# Fitting a minibinder to a plasmid stabilization protein

This site on a plasmid stabilization protein from Alphaproteobacteria posed a mixed chemical problem. A binder had to cover aliphatic side chains and a tryptophan while accommodating nearby charges and the polar backbone of a strand. All structures and outcomes described here were predicted by computer, not measured.

Target sequence: MTTPLPVIITPNAADDLTASWTYLRDRNPRAADEWLAGIRDTILDLGTMPEAHPIAPESREFDLAVRRALYGKATRWRIYFAVIDGAVRVLHVRHGRRSDWQP

Starting binder, a helical design of 82 residues: MKKFEERLKEFEALAKYLSEKGQDDILDQIFLARLERLASMNPTDEELEAVEKVVRKYWGDKPEFIEEFLRIKEEVKKRRKR

The predicted pose of the binder on its target:
């Protein structure tokens, strides 16, 4: 079965996305809008073969397979998600230099 | 308070952006989650009116968003006295 799973944005992930988008808009509105469109496309694609994305190192401390996808060219944004109850749930979005998500 | 005002500015910027993009499930989810965040801050009637103006200005043709705002508005008012 290859039908994409629904993708659900958790409140924490929505906070992350909005904060990042507004931060970027202060610097360059066009770039921020391009960023939001691009990361939205990447997030939607998670519903297709979500297991192809590697389990994040941060998930070792939990009973949940938290996976990670990357978005971006020079600066990589980390998208943390899990498959729960037949849906992809996006848990957090973090800027790519260091992991801010704690195990 | 001042934290609510900052979040309202972010909410309006997002609403404007989304109104220019048409329908999009992911972006709609983000918008609705932000509305819930504003509601959790126990806004005053004046603050709720400001949120309502944004929702109606940019999403007045989406009954689902209007219904959700009205539900949230009633929840906030009930928490205060009734």
């Amino acid at each position: 079965m290859t039908t994409p799973l629904p993708v659900i944005i958790t409140p924490n992930a929505a906070d992350d996305l909005t904060a990042s988008w507004t931060y970027l808009r202060d610097r360059n509105p066009r770039a921020a809008d391009e960023w939001l469109a691009g990361i939205r496309d990447t997030i939607l694609d998670l519903g297709t073969m979500p297991e192809a994305h590697p389990i994040a190192p941060e998930s070792r401390e939990f009973d949940l397979a938290v996976r990670r996808a990357l978005y971006g060219k020079a600066t990589r944004w980390r998208i943390y998600f899990a498959v729960i109850d037949g849906a992809v749930r996006v848990l957090h979005v973090r800027h790519g230099r260091r992991s801010d998500w704690q195990p | 308070m001042k934290k609510f005002e900052e979040r309202l500015k972010e909410f309006e910027a997002l609403a404007k952006y989304l109104s220019e993009k048409g329908q999009d499930d992911i972006l709609d989810q983000i918008f609705l989650a932000r509305l819930e965040r504003l509601a959790s801050m126990n806004p005053t009637d004046e603050e709720l009116e400001a949120v309502e103006k944004v929702v109606r200005k940019y999403w007045g043709d989406k009954p689902e968003f209007i219904e959700e705002f009205l539900r949230i508005k009633e929840e906030v008012k009930k928490r205060r006295k009734r």

Each round began from the current lead, the best design so far. Edited residues are always the binder's, and the partners they touched are the target's.

## Round 1

The edits were Glu10 to Asp, Gln29 to Leu and Ala33 to Gly. Glu10 had rested on Thr22, Gln29 had hydrogen-bonded to the backbone of Val7 and Ile9, and Ala33 had grazed Pro11 and Ala14. The variant underperformed in silico. Asp10 only brushed Thr18, Leu29 lay against Ile9, and Gly33 made glancing contacts. Losing the strand hydrogen bonds may have contributed.

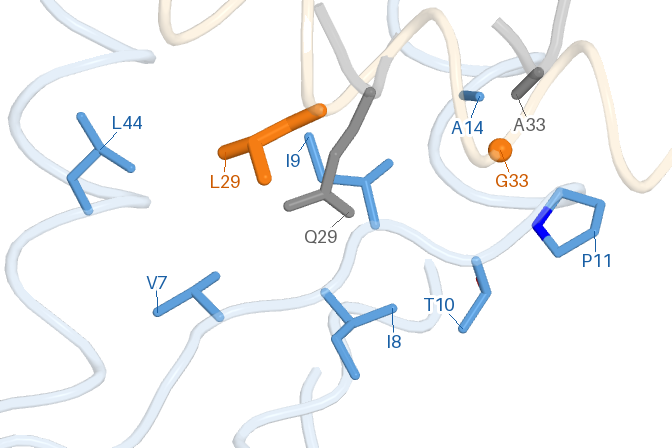
Gln29 to Leu and Ala33 to Gly near target Val7, Ile9 and Pro11, with old side chains gray, new ones orange and target residues blue. Only one of the repeated predictions is pictured each time, with dashes for its possible hydrogen bonds; the text follows the consensus of the predictions, so the two can differ.

## Round 2

Gln29 to Leu came alone, replacing the helix 2 amide that bonded to the target's strand. The modelled interaction became far weaker. No reliable bound arrangement emerged, suggesting that the starting design depended on those hydrogen bonds, which a leucine side chain cannot make.

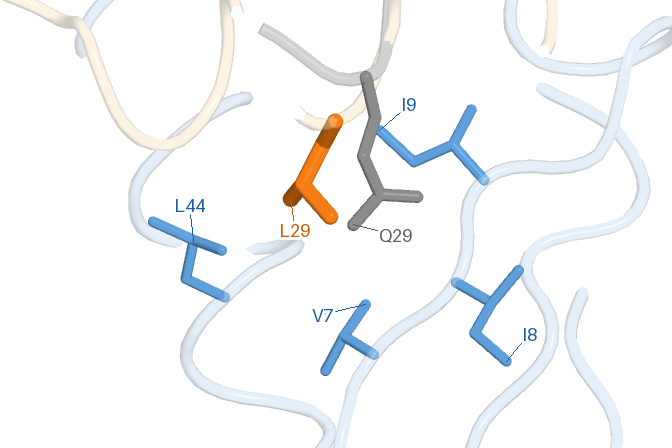
Gln29 to Leu beside target Val7, Ile8 and Ile9.

## Round 3

Glu10 to Asp was combined with Tyr17 to Pro and Trp59 to Leu. Glu10 had touched Thr22, Tyr17 had spanned Trp21, Asp33 and Leu36, and Trp59 had no regular partner. This was a poorer predicted binder. Asp10 kept Thr22 and Leu59 stayed unengaged, while Pro17 retained only Trp21. Proline lacks a backbone amide hydrogen and may also have disturbed helix 1.

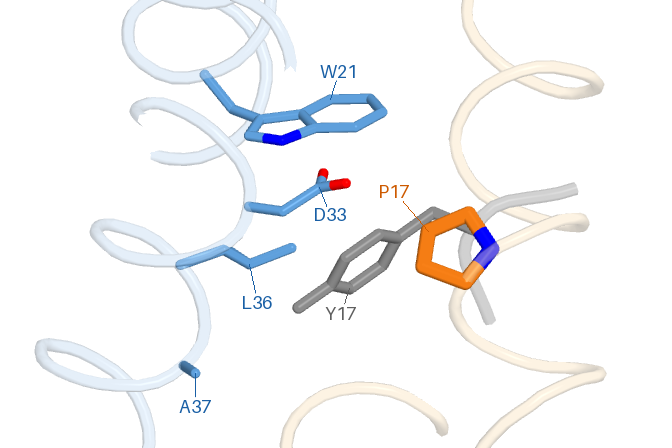
Tyr17 to Pro near target Trp21, Asp33 and Leu36.

## Round 4

Gln23 to Tyr altered a loop residue with no lasting target contact. The variant outperformed the starting design in silico and became the current lead. Tyr23 settled against Ala37 and Arg40, probably helping because its broad ring could cover both a methyl group and an arginine's hydrocarbon stem. Binder Leu14 and Leu18 also gained target Thr18 and Leu36, respectively, although binder Asp24 lost its salt bridge to Arg40.

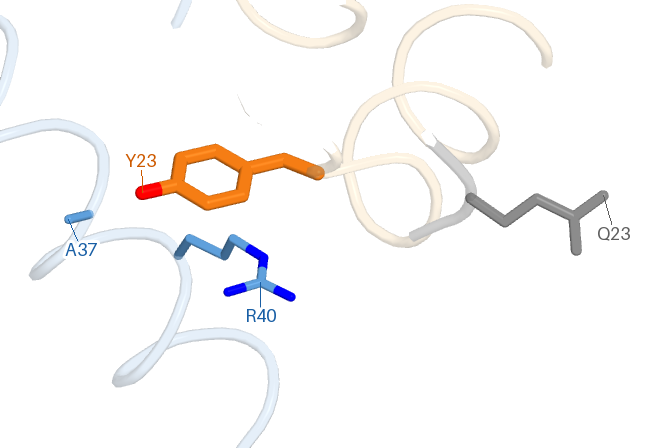
Gln23 to Tyr beside target Ala37 and Arg40, with the old binder laid onto the new pose.

## Round 5

Next came Tyr17 to Arg, Asp25 to Lys and Phe69 to Leu. Tyr17 had contacted Trp21, Asp33 and Leu36, Asp25 had paired with Arg40, and Phe69 lay outside the interface. The result was a much poorer predicted binder. Arg17 formed a salt bridge with Asp33 but lost Leu36, and Lys25 merely skimmed Leu44. Binder Lys21 lost its own bridge to Asp33, so the new arginine may have displaced an existing interaction.

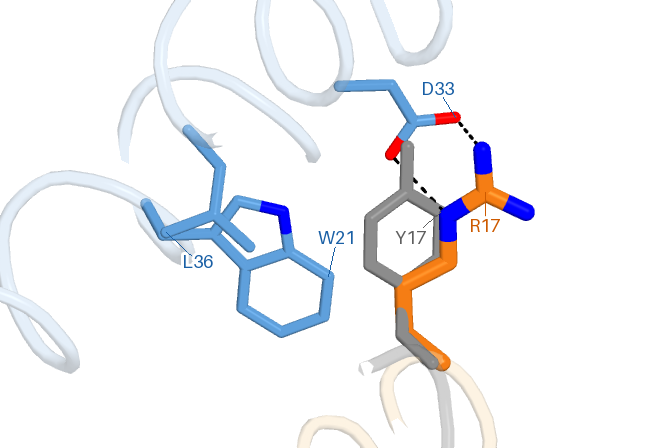
Tyr17 to Arg among target Trp21, Asp33 and Leu36.

## Round 6

Ala33 to Gly removed a methyl group resting on Pro11, while Lys77 to Arg changed a residue outside the interface. The design underperformed by a wide margin in silico. Gly33 touched the target only lightly, and binder Gln29 and Arg37 lost hydrogen bonds to the backbone of Ile9 and Pro11. Glycine may have loosened the geometry those bonds needed.

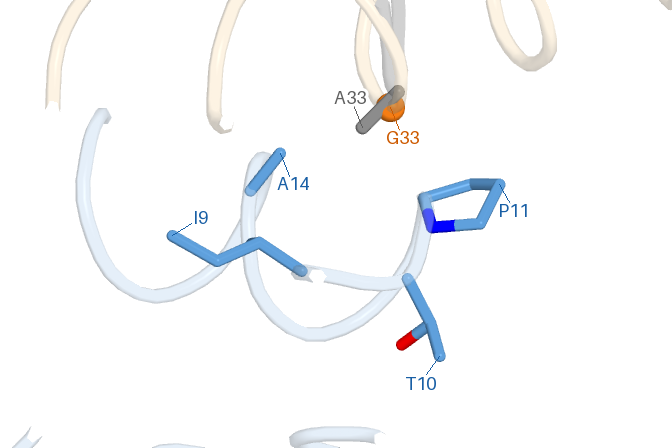
Ala33 to Gly near target Ile9, Pro11 and Ala14.

## Round 7

This round paired Tyr23 to Ser with Asp25 to Glu. Tyr23 had covered Ala37 and Arg40, and Asp25 had engaged Arg40 and Leu44. The modelled interaction weakened. Ser23 found no stable partner, and Glu25 lost the salt bridge despite keeping its charge, suggesting that side-chain size mattered around target Arg40.

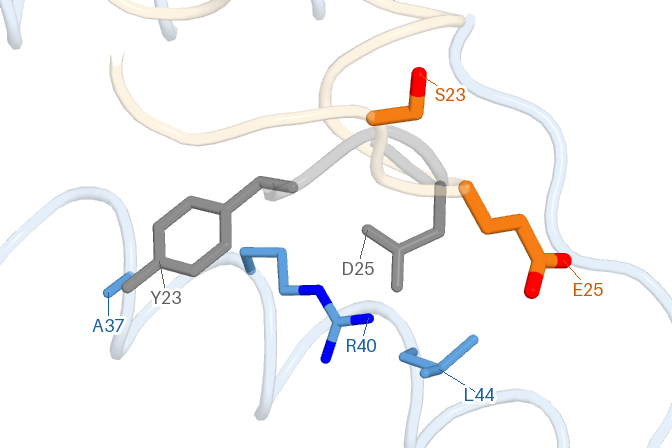
Tyr23 to Ser and Asp25 to Glu near target Ala37, Arg40 and Leu44.

## Round 8

Leu14 to Tyr, Tyr17 to His and Tyr23 to Glu came together. Leu14 had touched Thr18 and Trp21; Tyr17, Trp21, Asp33 and Leu36; and Tyr23, Ala37 and Arg40. A far poorer predicted binder resulted. Tyr14 kept only Trp21, His17 lost Leu36, and Glu23 disengaged. Reduced nonpolar coverage was a likely cause, though no single edit could be blamed.

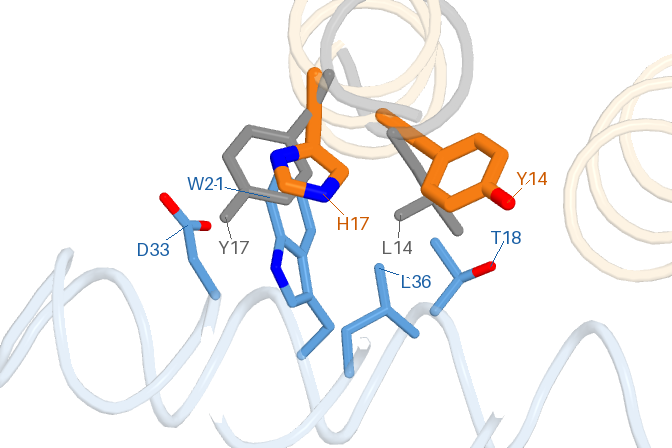
Leu14 to Tyr and Tyr17 to His near target Thr18, Trp21, Asp33 and Leu36.

## Round 9

Leu14 to Gln and Tyr17 to Arg replaced two residues lying against Trp21. In silico, the variant underperformed severely. It could not be placed on the target with confidence, perhaps because polar side chains made a poor seat for the tryptophan ring.

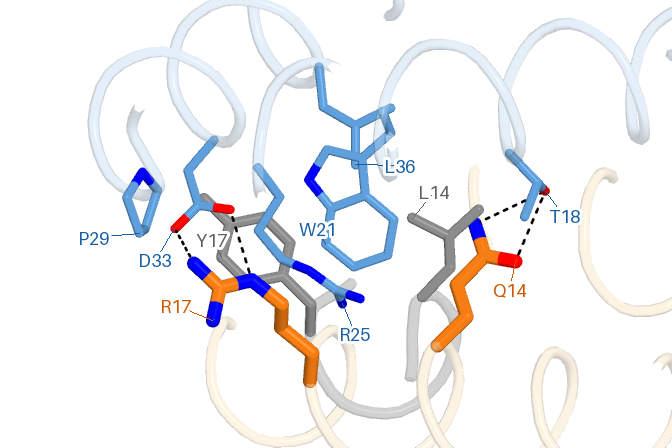
Leu14 to Gln and Tyr17 to Arg around target Thr18, Trp21 and Asp33.

## Round 10

Lys21 to Ser shortened a helix 1 residue that formed a salt bridge with Asp33. The modelled interaction grew weaker. Ser21 held no partner, and binder Leu14 and Leu18 slipped off Thr18 and Leu36. Lysine's reach and charge probably helped position the helix.

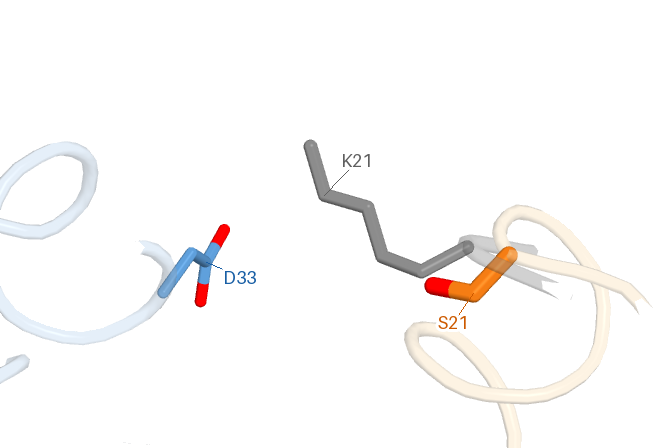
Lys21 to Ser opposite target Asp33.

## Round 11

Arg7 to Lys changed a residue grazing Asp15, and Ala33 to Arg enlarged one touching Pro11. The pair gave a poorer predicted binder. Lys7 disengaged, while Arg33 bonded to the Ile9 backbone and contacted Thr10, Pro11 and Ala14. Several helix 1 contacts disappeared, so the local gain may have compromised the wider fit.

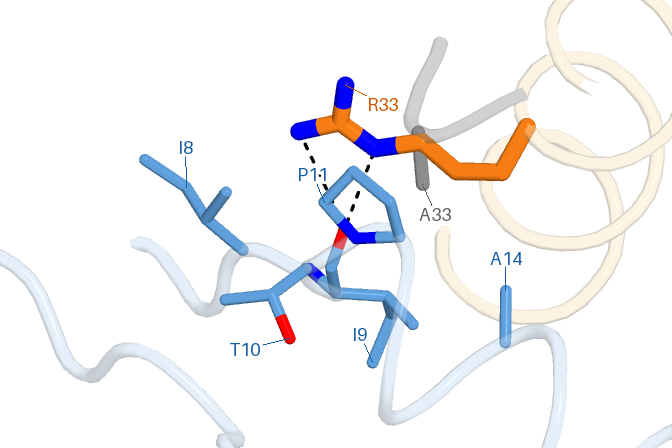
Ala33 to Arg near target Ile9, Thr10, Pro11 and Ala14.

## Round 12

The edits were Gln29 to Met and Ala33 to Tyr. Gln29 had bonded to the Ile9 backbone, and Ala33 had met Pro11. The modelled interaction weakened sharply. Met29 touched Ile9 without that bond, and Tyr33 spread from Ile8 to Pro11. Binder Ile26 and Ile30 lost Ile9 and Leu17, suggesting that the added bulk propped helix 2 away.

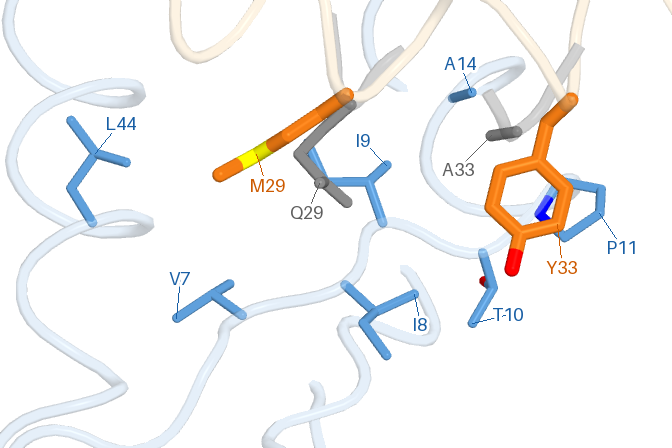
Gln29 to Met and Ala33 to Tyr along target Val7 through Pro11.

## Round 13

Glu10 to Val replaced a side chain resting on Thr22. It underperformed the current lead in silico. Val10 only skimmed Thr18, Trp21 and Thr22, and binder Ile30 lost Leu17. The short, branched valine probably lacked the reach to fit closely.

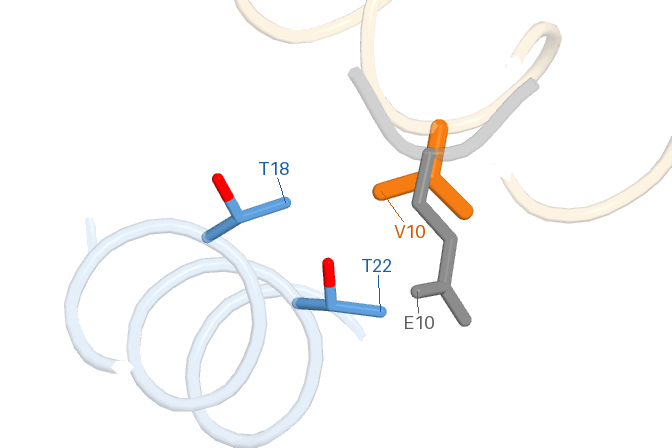
Glu10 to Val near target Thr18 and Thr22.

## Round 14

Tyr17 to Ala removed the ring contacting Trp21, Asp33 and Leu36, and Arg34 to Phe removed a salt bridge to Asp15. This was a better predicted binder, and both edits were carried forward. Ala17 still touched Trp21, while Phe34 had no consistent partner. Binder Lys21 now lay against Asp33 and Leu36, possibly using space the tyrosine had vacated, although neither edit was tested alone.

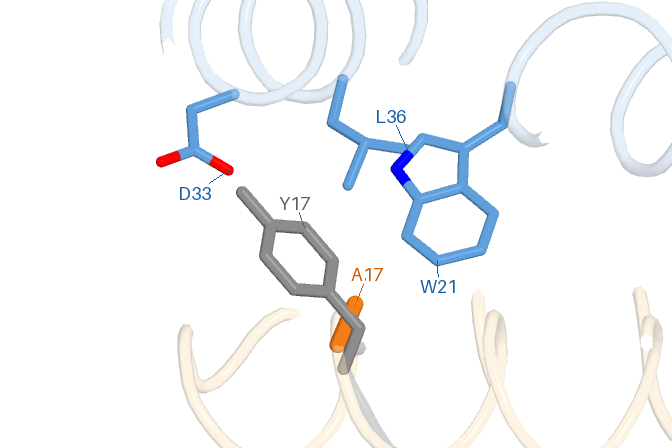
Tyr17 to Ala beside target Trp21, Asp33 and Leu36.

## Round 15

Arg37 to Asn changed a residue that touched Pro11, hydrogen-bonded to Asn12 and formed a salt bridge with Asp15. The modelled interaction became weaker. Asn37 kept only Pro11, presumably lacking the length and charge for the polar contacts.

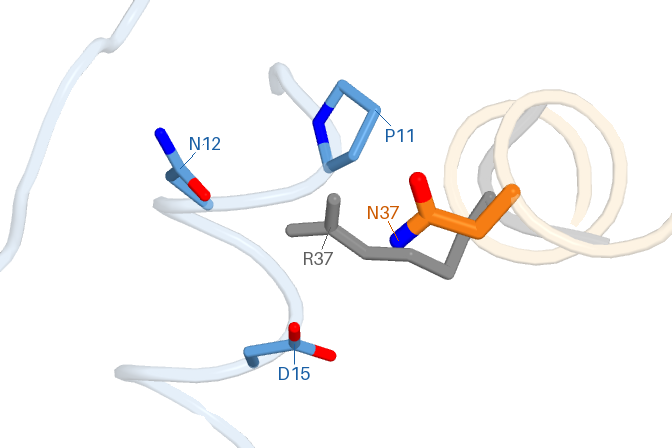
Arg37 to Asn near target Pro11, Asn12 and Asp15.

## Round 16

Gln29 to Leu returned with Arg37 to Lys. Gln29 had bonded to the Ile9 backbone, and Arg37 had engaged Pro11, Asn12 and Asp15. Predicted binding was about the same, and the current lead stayed. Leu29 lay against Val7 and Ile9, while Lys37 kept only Pro11. Added nonpolar contact may have offset the polar losses.

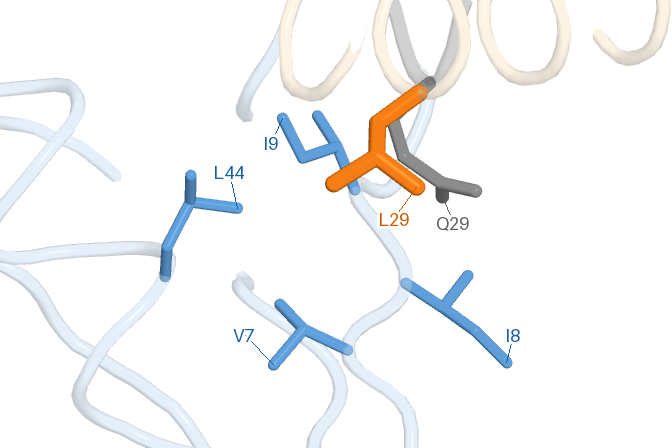
Gln29 to Leu near target Val7, Ile9 and Leu44.

## Round 17

Gln29 to Leu and Ala33 to Gly were joined by Ser40 to Gln. Gln29 and Ala33 had both contacted Ile9, whereas Ser40 had no regular partner. The combination outperformed the current lead in silico and replaced it. Leu29 covered Val7 and Ile9, Gly33 and Gln40 made light contacts, and binder Ile26 and Ile30 gained Ile43 and Ala14. Helix 2 may have settled closer. The first two edits had appeared together in round 1, so their value seemed to depend on the surrounding sequence.

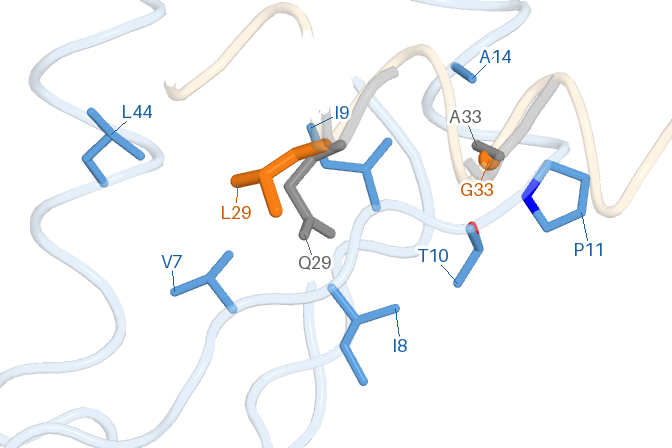
Gln29 to Leu and Ala33 to Gly near target Val7, Ile9 and Ala14.

## Round 18

Asp25 to Arg reversed the charge of a residue pairing with Arg40 and touching Leu44. The modelled interaction was essentially unchanged, and the edit was not kept. Arg25 retained Leu44 without the salt bridge, and binder Ile30 lost Ala14. The contacts did not explain this tolerance.

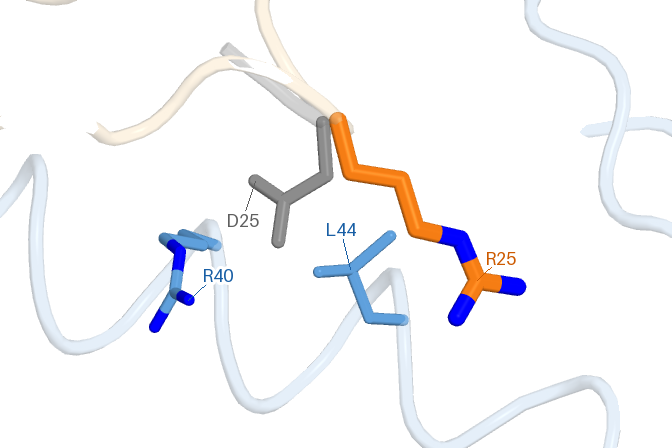
Asp25 to Arg beside target Arg40 and Leu44.

## What this target wants

The best design came from round 17 and was a far better predicted binder than the start, with a confidently modelled interface. It carried Tyr17 to Ala, Gln23 to Tyr, Gln29 to Leu, Ala33 to Gly, Arg34 to Phe and Ser40 to Gln.

Final sequence: MKKFEERLKEFEALAKALSEKGYDDILDLIFLGFLERLAQMNPTDEELEAVEKVVRKYWGDKPEFIEEFLRIKEEVKKRRKR

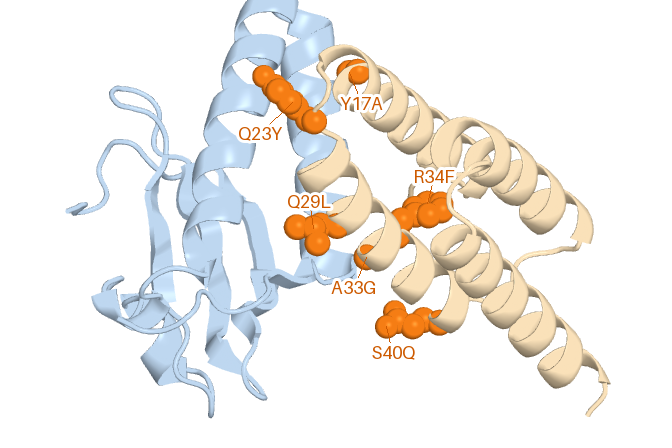
The final complex, with the target pale blue, the binder pale orange and side chains that differ from the start as orange spheres.

The predictions favored a broad nonpolar core. Binder Ala13, Leu14 and Ala17 seated target Trp21, and binder Leu18 covered Leu36. Binder Ile26, Leu29 and Ile30 met target Val7, Ile9, Ala14, Leu17 and Ile43. Tyrosine at binder position 23, lying over target Ala37 and Arg40, was the only gain traced to a single edit.

Around that core, the predictions favored long, charged binder side chains: Lys21 for target Asp33, Arg37 for Asn12 and Asp15, and Glu10 against Thr22. The salt bridge from binder Asp25 appeared dispensable in the final design.

They disfavored shortening binder residues 10, 21 or 37, as well as combinations with bulk at 33, proline at 17 or polar replacements around target Trp21. Leucine at 29 and glycine at 33 were favored only together and alongside the other retained edits, so neither should be assumed to transfer to another design.